The starting design is a nanobody directed at dihydrofolate reductase from Planctomycetota. All structures and binding outcomes described here come from computation, and none has been measured.

Target sequence: MTRVSLIVAMGTSRVIGNEGEIPWNLPADLAYFKKITMGHPIVMGRKTYESIGRPLPGRRNIVLSRTQSLIPGVELFSSVKEVIEAFSEEEIFIIGGGQIYETFLSCVETIYLTEVAGDFQGDAFFPELDLEEWEEISRRDRFADEKNQHDCCFRVLKRISASI

Starting nanobody: QVQLQESGGGLVQPGGSLRLSCAASGDLSGVVQMGWYRQAPGHQRELVAVKYSGGRSQYTESVKGRFTISRDNARKMVYLQMNSLKPEDTAVYYCNAILLLDDGGEESIYDYWGQGTQVTVSS

Predicted starting complex, target first:
């Protein structure tokens, strides 16, 4: 069974991006992202890959796209089902963007959520969560510092088993 | 360090078959794909077939159904079975490996190549 996790950093109004870029610069969150995802397949949309510009080291880079052009260092899939079936017995991480988060959300068991303090302008958003479906299992506050100019909170949310 | 050595090229008639082999040596930790490129005279090198570390294979459109890439992890071998060969398949074929390592530095992406093996499809 594929274990699907999701990792996202968002501002107060669930902003995750603006004009193809992240609206803040938080090295601590980037370090956290690397720590959590290292050694696991990461799954993203085409626009997110183009924004990153290269495959991320130490991880299998998966792009969900209906085009069939080969990209060195990147594994292409055309559907959620294809991805789920290919990674049986592994943990995979959904890393965005907004449409990809929404597309995978029903399959996600764990969300690694960084809440960034501040109102940011944005045109890309994380989907609204049904709070009855998610339980916070971990929370860690981090104050702004010299290199990280916004307070943030690292939360881990686990899906509440609701079936029969 | 990864080293790649191709073999199996040669002259073959249209409609014929060849099997290319690529022997890999060295540390393949972090490999995300191995594949075959080809370069015909006067053309740019093009990716033909790729075998991902998870076992999936993908091919450029012009060779689908005719070429099959396979990998023997125990022997560190990658193969390209080429069937129904056509004159336009004439090229030097190169084995390639891409490794994505987390070393925190300027050595995060490694791109290794063999020396190439000539395939000629001619009457």
């Amino acid at each position: 069974m594929t274990r699907v996790s999701l990792i996202v950093a968002m501002g107060t109004s669930r902003v995750i991006g603006n004009e193809g870029e992240i609206p803040w610069n938080l090295p601590a969150d980037l370090a956290y992202f690397k720590k959590i995802t290292m050694g696991h397949p990461i799954v993203m949309g085409r626009k997110t890959y183009e924004s990153i510009g290269r495959p991320l080291p130490g991880r299998r880079n998966i792009v969900l796209s209906r085009t069939q052009s080969l990209i060195p260092g990147v594994e292409l899939f055309s559907s959620v089902k294809e991805v789920i079936e290919a990674f049986s017995e592994e943990e995979i991480f959904i890393i965005g963007g907004g449409q990809i988060y929404e597309t995978f959300l029903s399959c996600v068991e764990t969300i690694y959520l960084t809440e960034v303090a501040g109102d940011f302008q944005g045109d890309a958003f994380f989907p609204e969560l049904d709070l009855e479906e998610w339980e916070e299992i971990s929370r860690r506050d981090r104050f702004a510092d010299e290199k990280n100019q916004h307070d943030c909170c690292f939360r881990v949310l686990k899906r509440i088993s609701a079936s029969i | 360090q990864v080293q790649l050595q191709e073999s199996g090229g040669g002259l073959v008639q249209p409609g014929g078959s060849l099997r290319l082999s690529c022997a890999a040596s060295g540390d393949l930790s972090g490999v995300v794909q191995m594949g075959w490129y080809r370069q015909a005279p006067g053309h740019q090198r093009e990716l033909v077939a790729v075998k991902y570390s998870g076992g999936r294979s993908q091919y450029t459109e012009s060779v689908k159904g005719r070429f099959t890439i396979s990998r023997d992890n125990a022997r560190k071998m990658v193969y390209l079975q080429m069937n129904s060969l056509k004159p336009e398949d004439t090229a030097v074929y190169y084995c390639n490996a891409i490794l994505l390592l987390d070393d925190g530095g300027e050595e995060s992406i490694y791109d290794y190549w063999g020396q190439g093996t000539q395939v000629t499809v001619s009457s």

Residues are numbered sequentially along each chain, without an antibody numbering scheme. The binder's CDR2 lies along a target strand and the loop before it. Binder Tyr52 and Arg56 hydrogen bond to the target backbone at Val74 and Leu76, respectively, and Arg56 also pairs with target Glu75. Binder Gln33 in CDR1 and Ile98 in CDR3 meet target Pro72 and Gly73, while framework Leu47 and CDR2 Gln58 rest on target Leu70. Further along CDR3, Leu100 and Ile109 cover the target loop from Arg54 to Gly58, and Asp102 reaches target Lys34 and Met38. Each trial is compared with the parent, the best design up to that point.

Trial 1 makes the substitution D102Y in CDR3, where the aspartate forms a salt bridge with helical target Lys34 and touches target Met38. The variant is predicted to bind better and becomes the parent. Tyr102 lies against both side chains, binder Glu107 takes over the salt bridge, and binder Ile109 gains contact with target Pro57. Lysine and methionine both offer long nonpolar stretches, so a ring probably covers them well while another residue balances the charge.

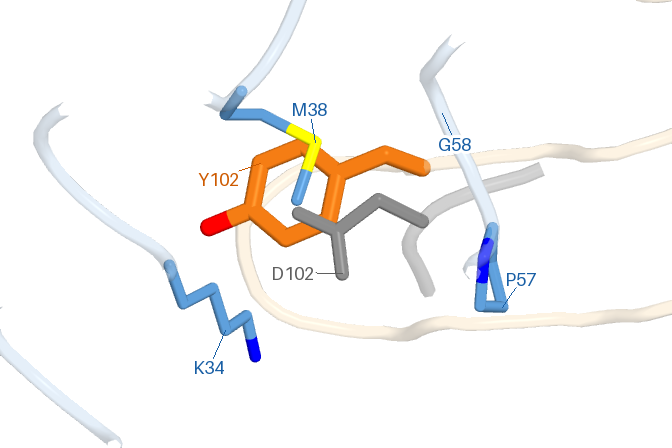
D102Y with target Lys34, Met38, Pro57 and Gly58, showing the old side chain in gray, the new one in orange and the target in blue. The close-ups each come from a single predicted structure, whose polar contacts are dashed; a bond that most other predictions lack is treated as absent in the text.

Trial 2 tries Y102T, replacing the ring that lies on target Lys34 and Met38. Predicted binding is worse, and tyrosine stays. Thr102 touches target Met38 and Pro57 but not Lys34, which suggests that it is too short to cover the same surface.

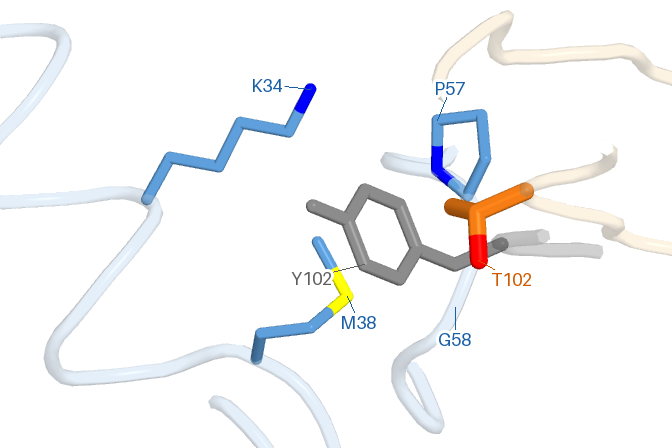
Y102T beside target Lys34, Met38, Pro57 and Gly58.

Trial 3 combines V32I in CDR1 with R56Y and Q58E in CDR2. Val32 only grazes target Gly73. Arg56 engages target Glu75, Leu76 and Phe77, while Gln58 touches target Leu70 and hydrogen bonds to the Leu76 backbone. The variant is predicted to bind far worse and is dropped. It has no reliable placement on the target. Removing a positive charge and adding a negative one near target Glu75 could be responsible, though the substitutions cannot be judged separately.

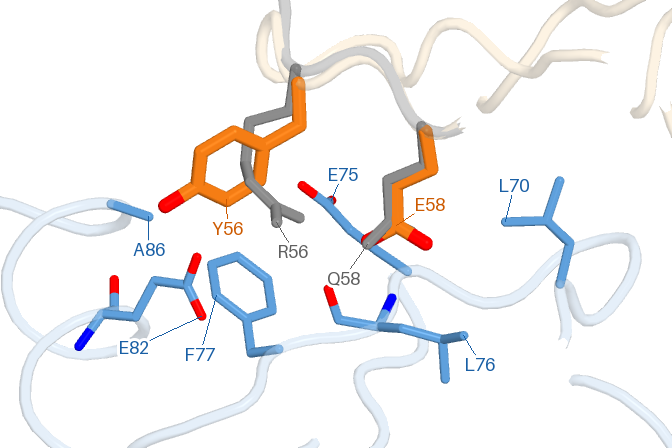
R56Y and Q58E overlaid on the parent's pose, with target Leu70, Glu75, Leu76, Phe77 and Glu82.

Trial 4 introduces Y59L in CDR2 and L101Y and I109M in CDR3. Tyr59 brushes target Leu70, Leu101 brushes target Pro57 and Gly58, and Ile109 sits against target Arg54 and Pro57. Far worse binding is predicted, so the parent stands. The variant finds no dependable pose. Ile109 has the firmest contacts of those replaced, but the lightly touching residues may also help shape their loops.

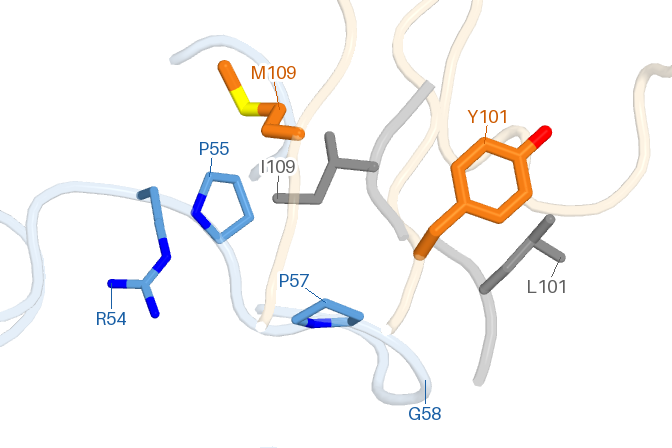
I109M and L101Y near target Arg54, Pro55, Pro57 and Gly58.

Trial 5 tests L101F alone, at the leucine that skims target Pro57 and Gly58. This design is predicted to bind worse and is set aside. Phe101 makes the same faint contacts, so the ring gains no evident surface, and the contacts do not explain the decline.

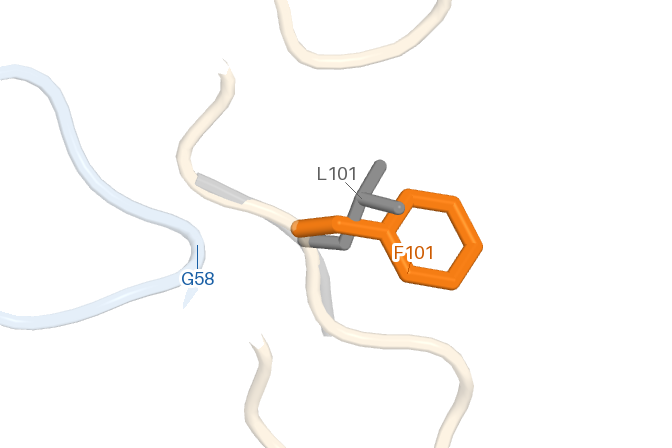
L101F next to target Gly58.

Trial 6 pairs I98T with L100P in CDR3. Ile98 rests on target Pro72 and Gly73. Leu100 lies against target Pro55 and Pro57 and shares a backbone hydrogen bond with target Gly58. The pair is predicted to bind far worse and is not kept. No trustworthy pose emerges. Threonine offers less nonpolar surface, and proline restricts the loop and lacks a backbone NH, so either could disturb the fit.

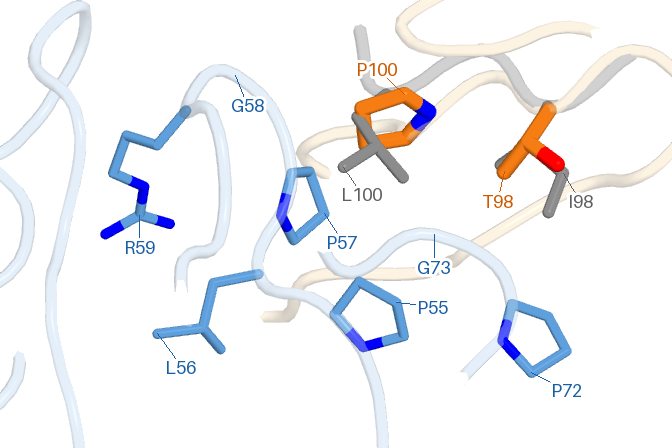
L100P and I98T overlaid on the parent's pose, with target Pro55 through Arg59, Pro72 and Gly73.

Trial 7 brings in G54Y and R56Y in CDR2 and G105W in CDR3. Gly54 is in marginal contact with target Arg60, Arg56 holds the target strand from Glu75 to Phe77, and Gly105 has no lasting contact. Predicted binding is far worse, leaving the parent in place. The variant cannot be positioned with confidence. It gives up the arginine's salt bridge, and large rings in place of glycines may also strain the loops.

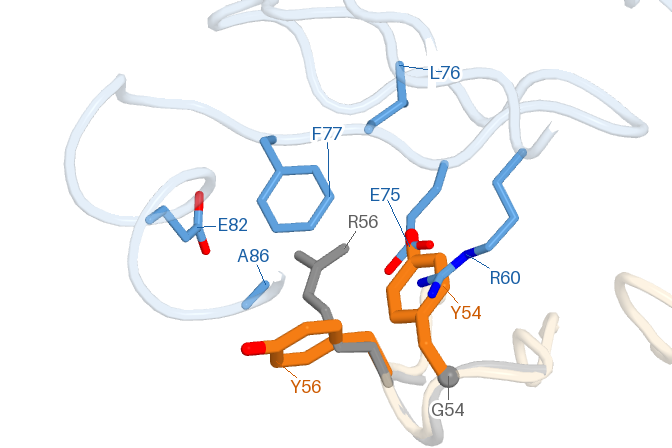
R56Y and G54Y overlaid on the parent's pose, with target Arg60, Glu75, Leu76, Phe77 and Glu82.

Trial 8 makes L100F, changing the leucine that meets target Pro55 and Pro57 and bonds through its backbone to target Gly58. The variant is predicted to bind worse, and leucine is retained. Phe100 still reaches both prolines, but the hydrogen bond disappears. Binder Ile98 also loses target Gly73, and binder Tyr102 loses target Lys34. The larger ring seems to push the rest of CDR3 out of position.

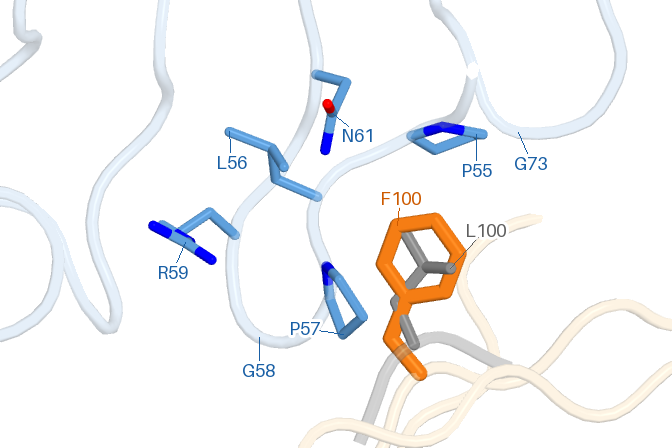
L100F with target Pro55 through Arg59, Asn61 and Gly73.

Trial 9 changes CDR2 with Y52R and Q58V. Tyr52 lies on target Val74 and Glu75 and hydrogen bonds to the Val74 backbone, while Gln58 touches target Leu70 and bonds to the Leu76 backbone. The design is predicted to bind far worse and is discarded. Its pose is unresolved. Arginine might have paired with target Glu75, but losing both the ring and the glutamine's amide plausibly costs more.

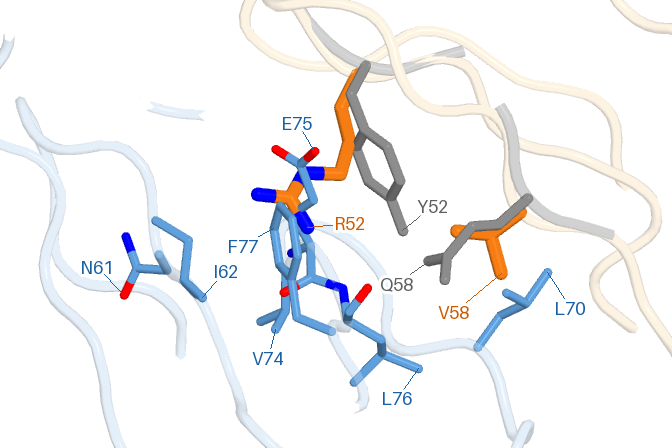
Y52R and Q58V overlaid on the parent's pose, with target Leu70 and Val74 through Phe77.

Trial 10 combines Y102F and D111N in CDR3. Tyr102 covers target Lys34 and Met38, and Asp111 makes no persistent contact. Better binding is predicted, and both substitutions enter the parent. Phe102 keeps the same partners, so the hydroxyl appears dispensable, and Asn111 stays clear of the target. The contacts do not reveal which change helps.

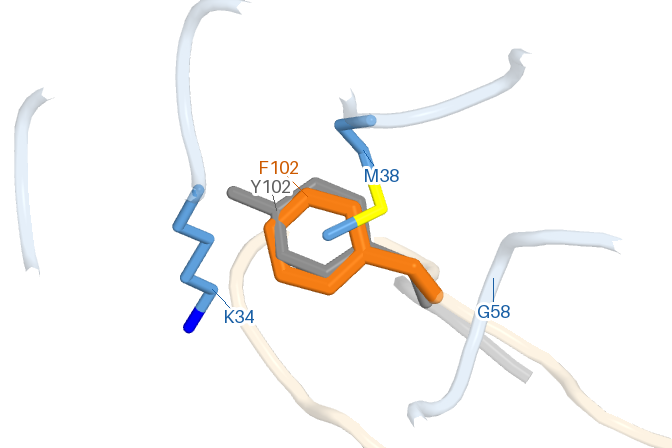
Y102F beside target Lys34, Met38 and Gly58.

Trial 11 tries G54R at the CDR2 glycine that grazes target Arg60. This variant is predicted to bind worse, so glycine remains. The new arginine forms a salt bridge with target Glu90 and touches target Phe87, but it also presses against the positively charged target Arg60. Binder Gln58 shifts from target Leu70 toward Leu76, and binder Gln33 loses its packing against target Pro72. Repulsion and rearrangement probably outweigh the new charge pair.

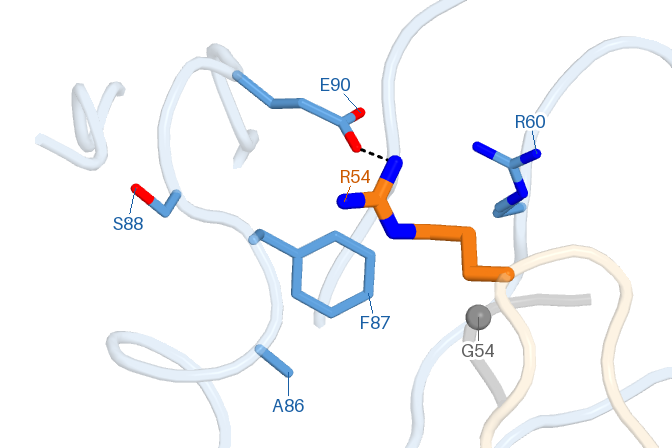
G54R among target Arg60, Ala86, Phe87, Ser88 and Glu90.

Trial 12 makes I109T in CDR3, where isoleucine lies against target Arg54 and Pro57. Predicted binding is worse, and the substitution is dropped. Thr109 loses the arginine and only skims the proline. The smaller, more polar side chain likely leaves the proline ring and the arginine's hydrocarbon stem less well covered.

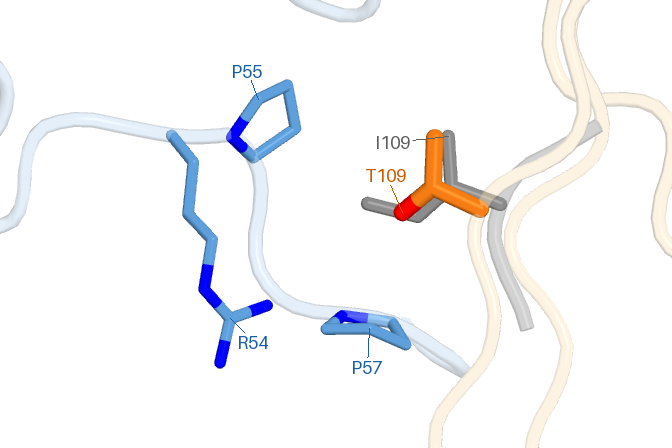
I109T near target Arg54, Pro55 and Pro57.

Trial 13 applies Y52F in CDR2 with I98L and F102Y in CDR3. Tyr52 contacts target Val74 and Glu75 and bonds to the Val74 backbone, Ile98 meets target Pro72 and Gly73, and Phe102 covers target Lys34 and Met38. The combination is predicted to bind better and becomes the parent, with Asn111 carried along. Phe52 keeps its packing without the hydrogen bond, Leu98 touches only Pro72, and Tyr102 keeps the same partners.

Elsewhere, binder Arg56 gains a salt bridge with helical target Glu82, binder Glu107 gains one with target Arg59, and binder Leu47 reaches target Pro72. In exchange, binder Gln58 leaves target Leu70, binder Ile109 leaves target Pro57, and binder Leu100 loses its backbone bond to target Gly58. The interface seems to settle into better charge pairing, although no single substitution can be credited.

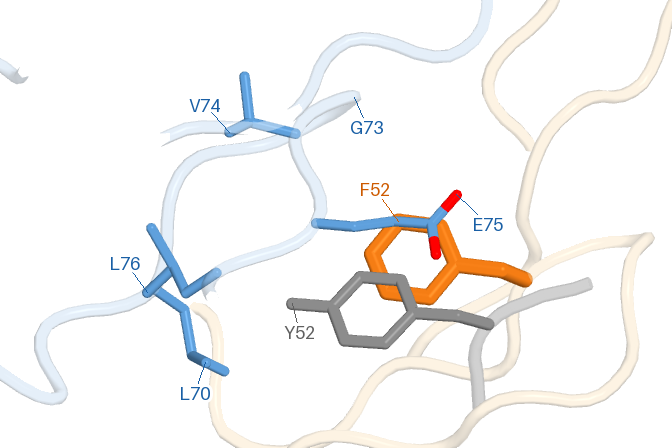
Y52F with target Leu70 and Gly73 through Leu76.

Trial 14 combines G30N in CDR1 with F52Y and Y102D. Gly30 has no regular contact, Phe52 rests on target Val74 and Glu75, and Tyr102 on target Lys34 and Met38. The variant is predicted to bind worse, and the parent holds. Asn30 remains off the target, and Tyr52 recovers its hydrogen bond. Asp102 pairs with Lys34 but misses Met38, while binder Glu107 loses its salt bridges to target Lys34 and Arg59. Together with trial 1, this suggests that aspartate here competes with Glu107 while covering less surface.

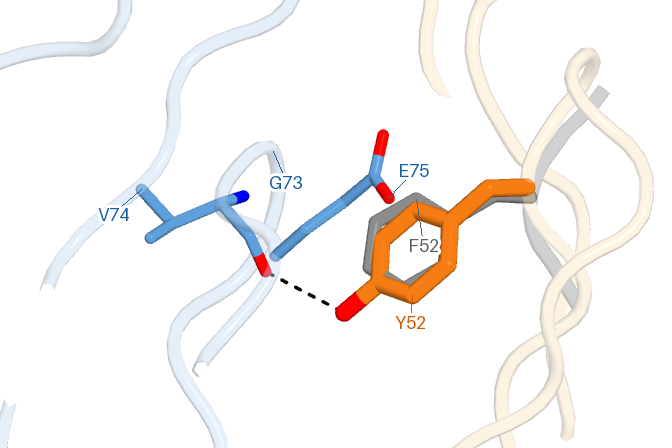
F52Y beside target Gly73, Val74 and Glu75.

Trial 15 introduces Q33W, R56G and Q58F. Gln33 touches target Pro72 and hydrogen bonds to the Gly73 backbone. Arg56 and Gln58 both bond to the target's Leu76 backbone, and Arg56 also engages target Phe77 and Glu82. Far worse binding is predicted, and nothing is carried forward. No credible pose is found, perhaps because so many of the polar side chains that hold the target backbone change at once.

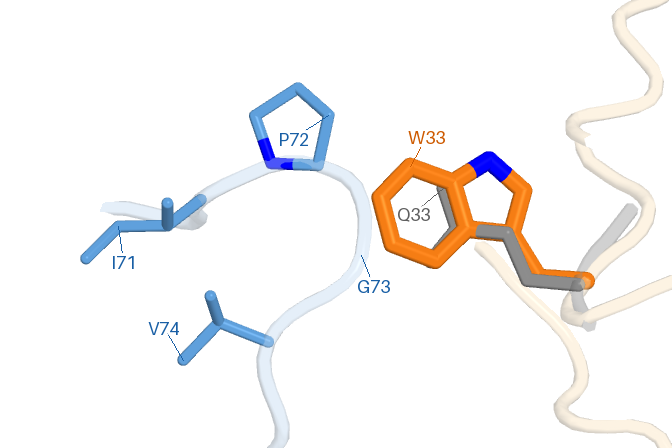
Q33W overlaid on the parent's pose, with target Ile71 through Val74.

Trial 16 pairs F52L with L100F. Phe52 lies on target Val74 and Glu75, and Leu100 on target Pro55 and Pro57. This design is predicted to bind far worse and is rejected. Leu52 keeps Glu75 but loses Val74, while Phe100 retains both prolines. L100F was already unfavorable in an earlier parent, and the larger drop here suggests that losing the ring at position 52 adds to the cost.

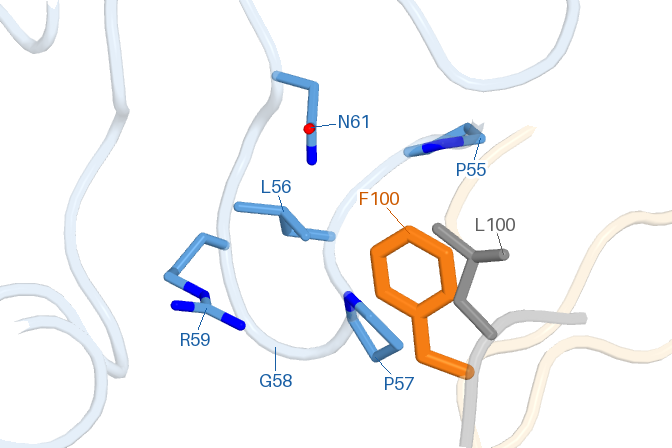
L100F with target Pro55 through Arg59 and Asn61.

Trial 17 makes Q33V, F52H and R56Y. Gln33 holds target Pro72 and Gly73, Phe52 covers target Val74 and Glu75, and Arg56 engages target Leu76, Phe77 and Glu82. Predicted binding is far worse, and the parent is unchanged. The variant has no well-defined pose. Valine cannot supply the glutamine's hydrogen bond, histidine is more polar than phenylalanine, and tyrosine cannot form the salt bridge, so any of them may contribute.

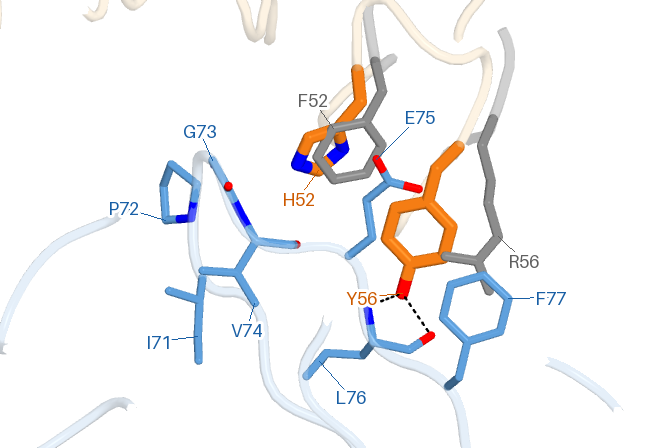
F52H and R56Y with target Ile71 through Phe77.

The best design overall comes from trial 13 and differs from the start by Y52F, I98L, D102Y and D111N. It is predicted to bind far better than the starting nanobody, with moderate confidence in the modelled interface.

Final nanobody: QVQLQESGGGLVQPGGSLRLSCAASGDLSGVVQMGWYRQAPGHQRELVAVKFSGGRSQYTESVKGRFTISRDNARKMVYLQMNSLKPEDTAVYYCNALLLLYDGGEESIYNYWGQGTQVTVSS

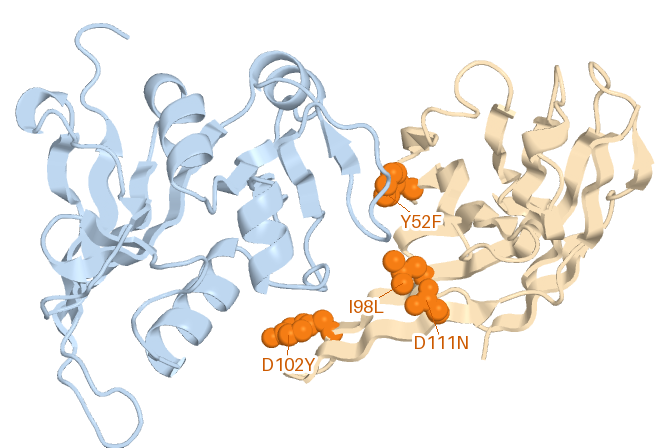
The final complex, with the target in pale blue, the binder in pale orange and the side chains that differ from the start as orange spheres.

Against this target, the predictions favor nonpolar cover on exposed loops, with well-placed charges alongside. Binder position 102 suits an aromatic ring over target Lys34 and Met38, leaving binder Glu107 to pair with target Lys34, Arg54 and Arg59. Leucine suits position 100 against target Pro55 and Pro57, and isoleucine suits position 109 against target Arg54. Binder Leu47 and Leu98 cover target Pro72, and a phenyl ring at position 52 covers target Val74 and Glu75 without needing a hydroxyl.

The favored designs also keep binder Gln33, Arg56 and Gln58, which hydrogen bond to the target backbone. In the final model Arg56 pairs with target Glu82, and framework Lys64 adds a hydrogen bond to target Gln68. Every variant that replaces Gln33, Arg56 or Gln58 is predicted to bind far worse, though each carries several changes. The predictions argue against phenylalanine at binder positions 100 and 101, threonine at 102 and 109, aspartate at 102, and arginine at 54, where it meets the like charge of target Arg60.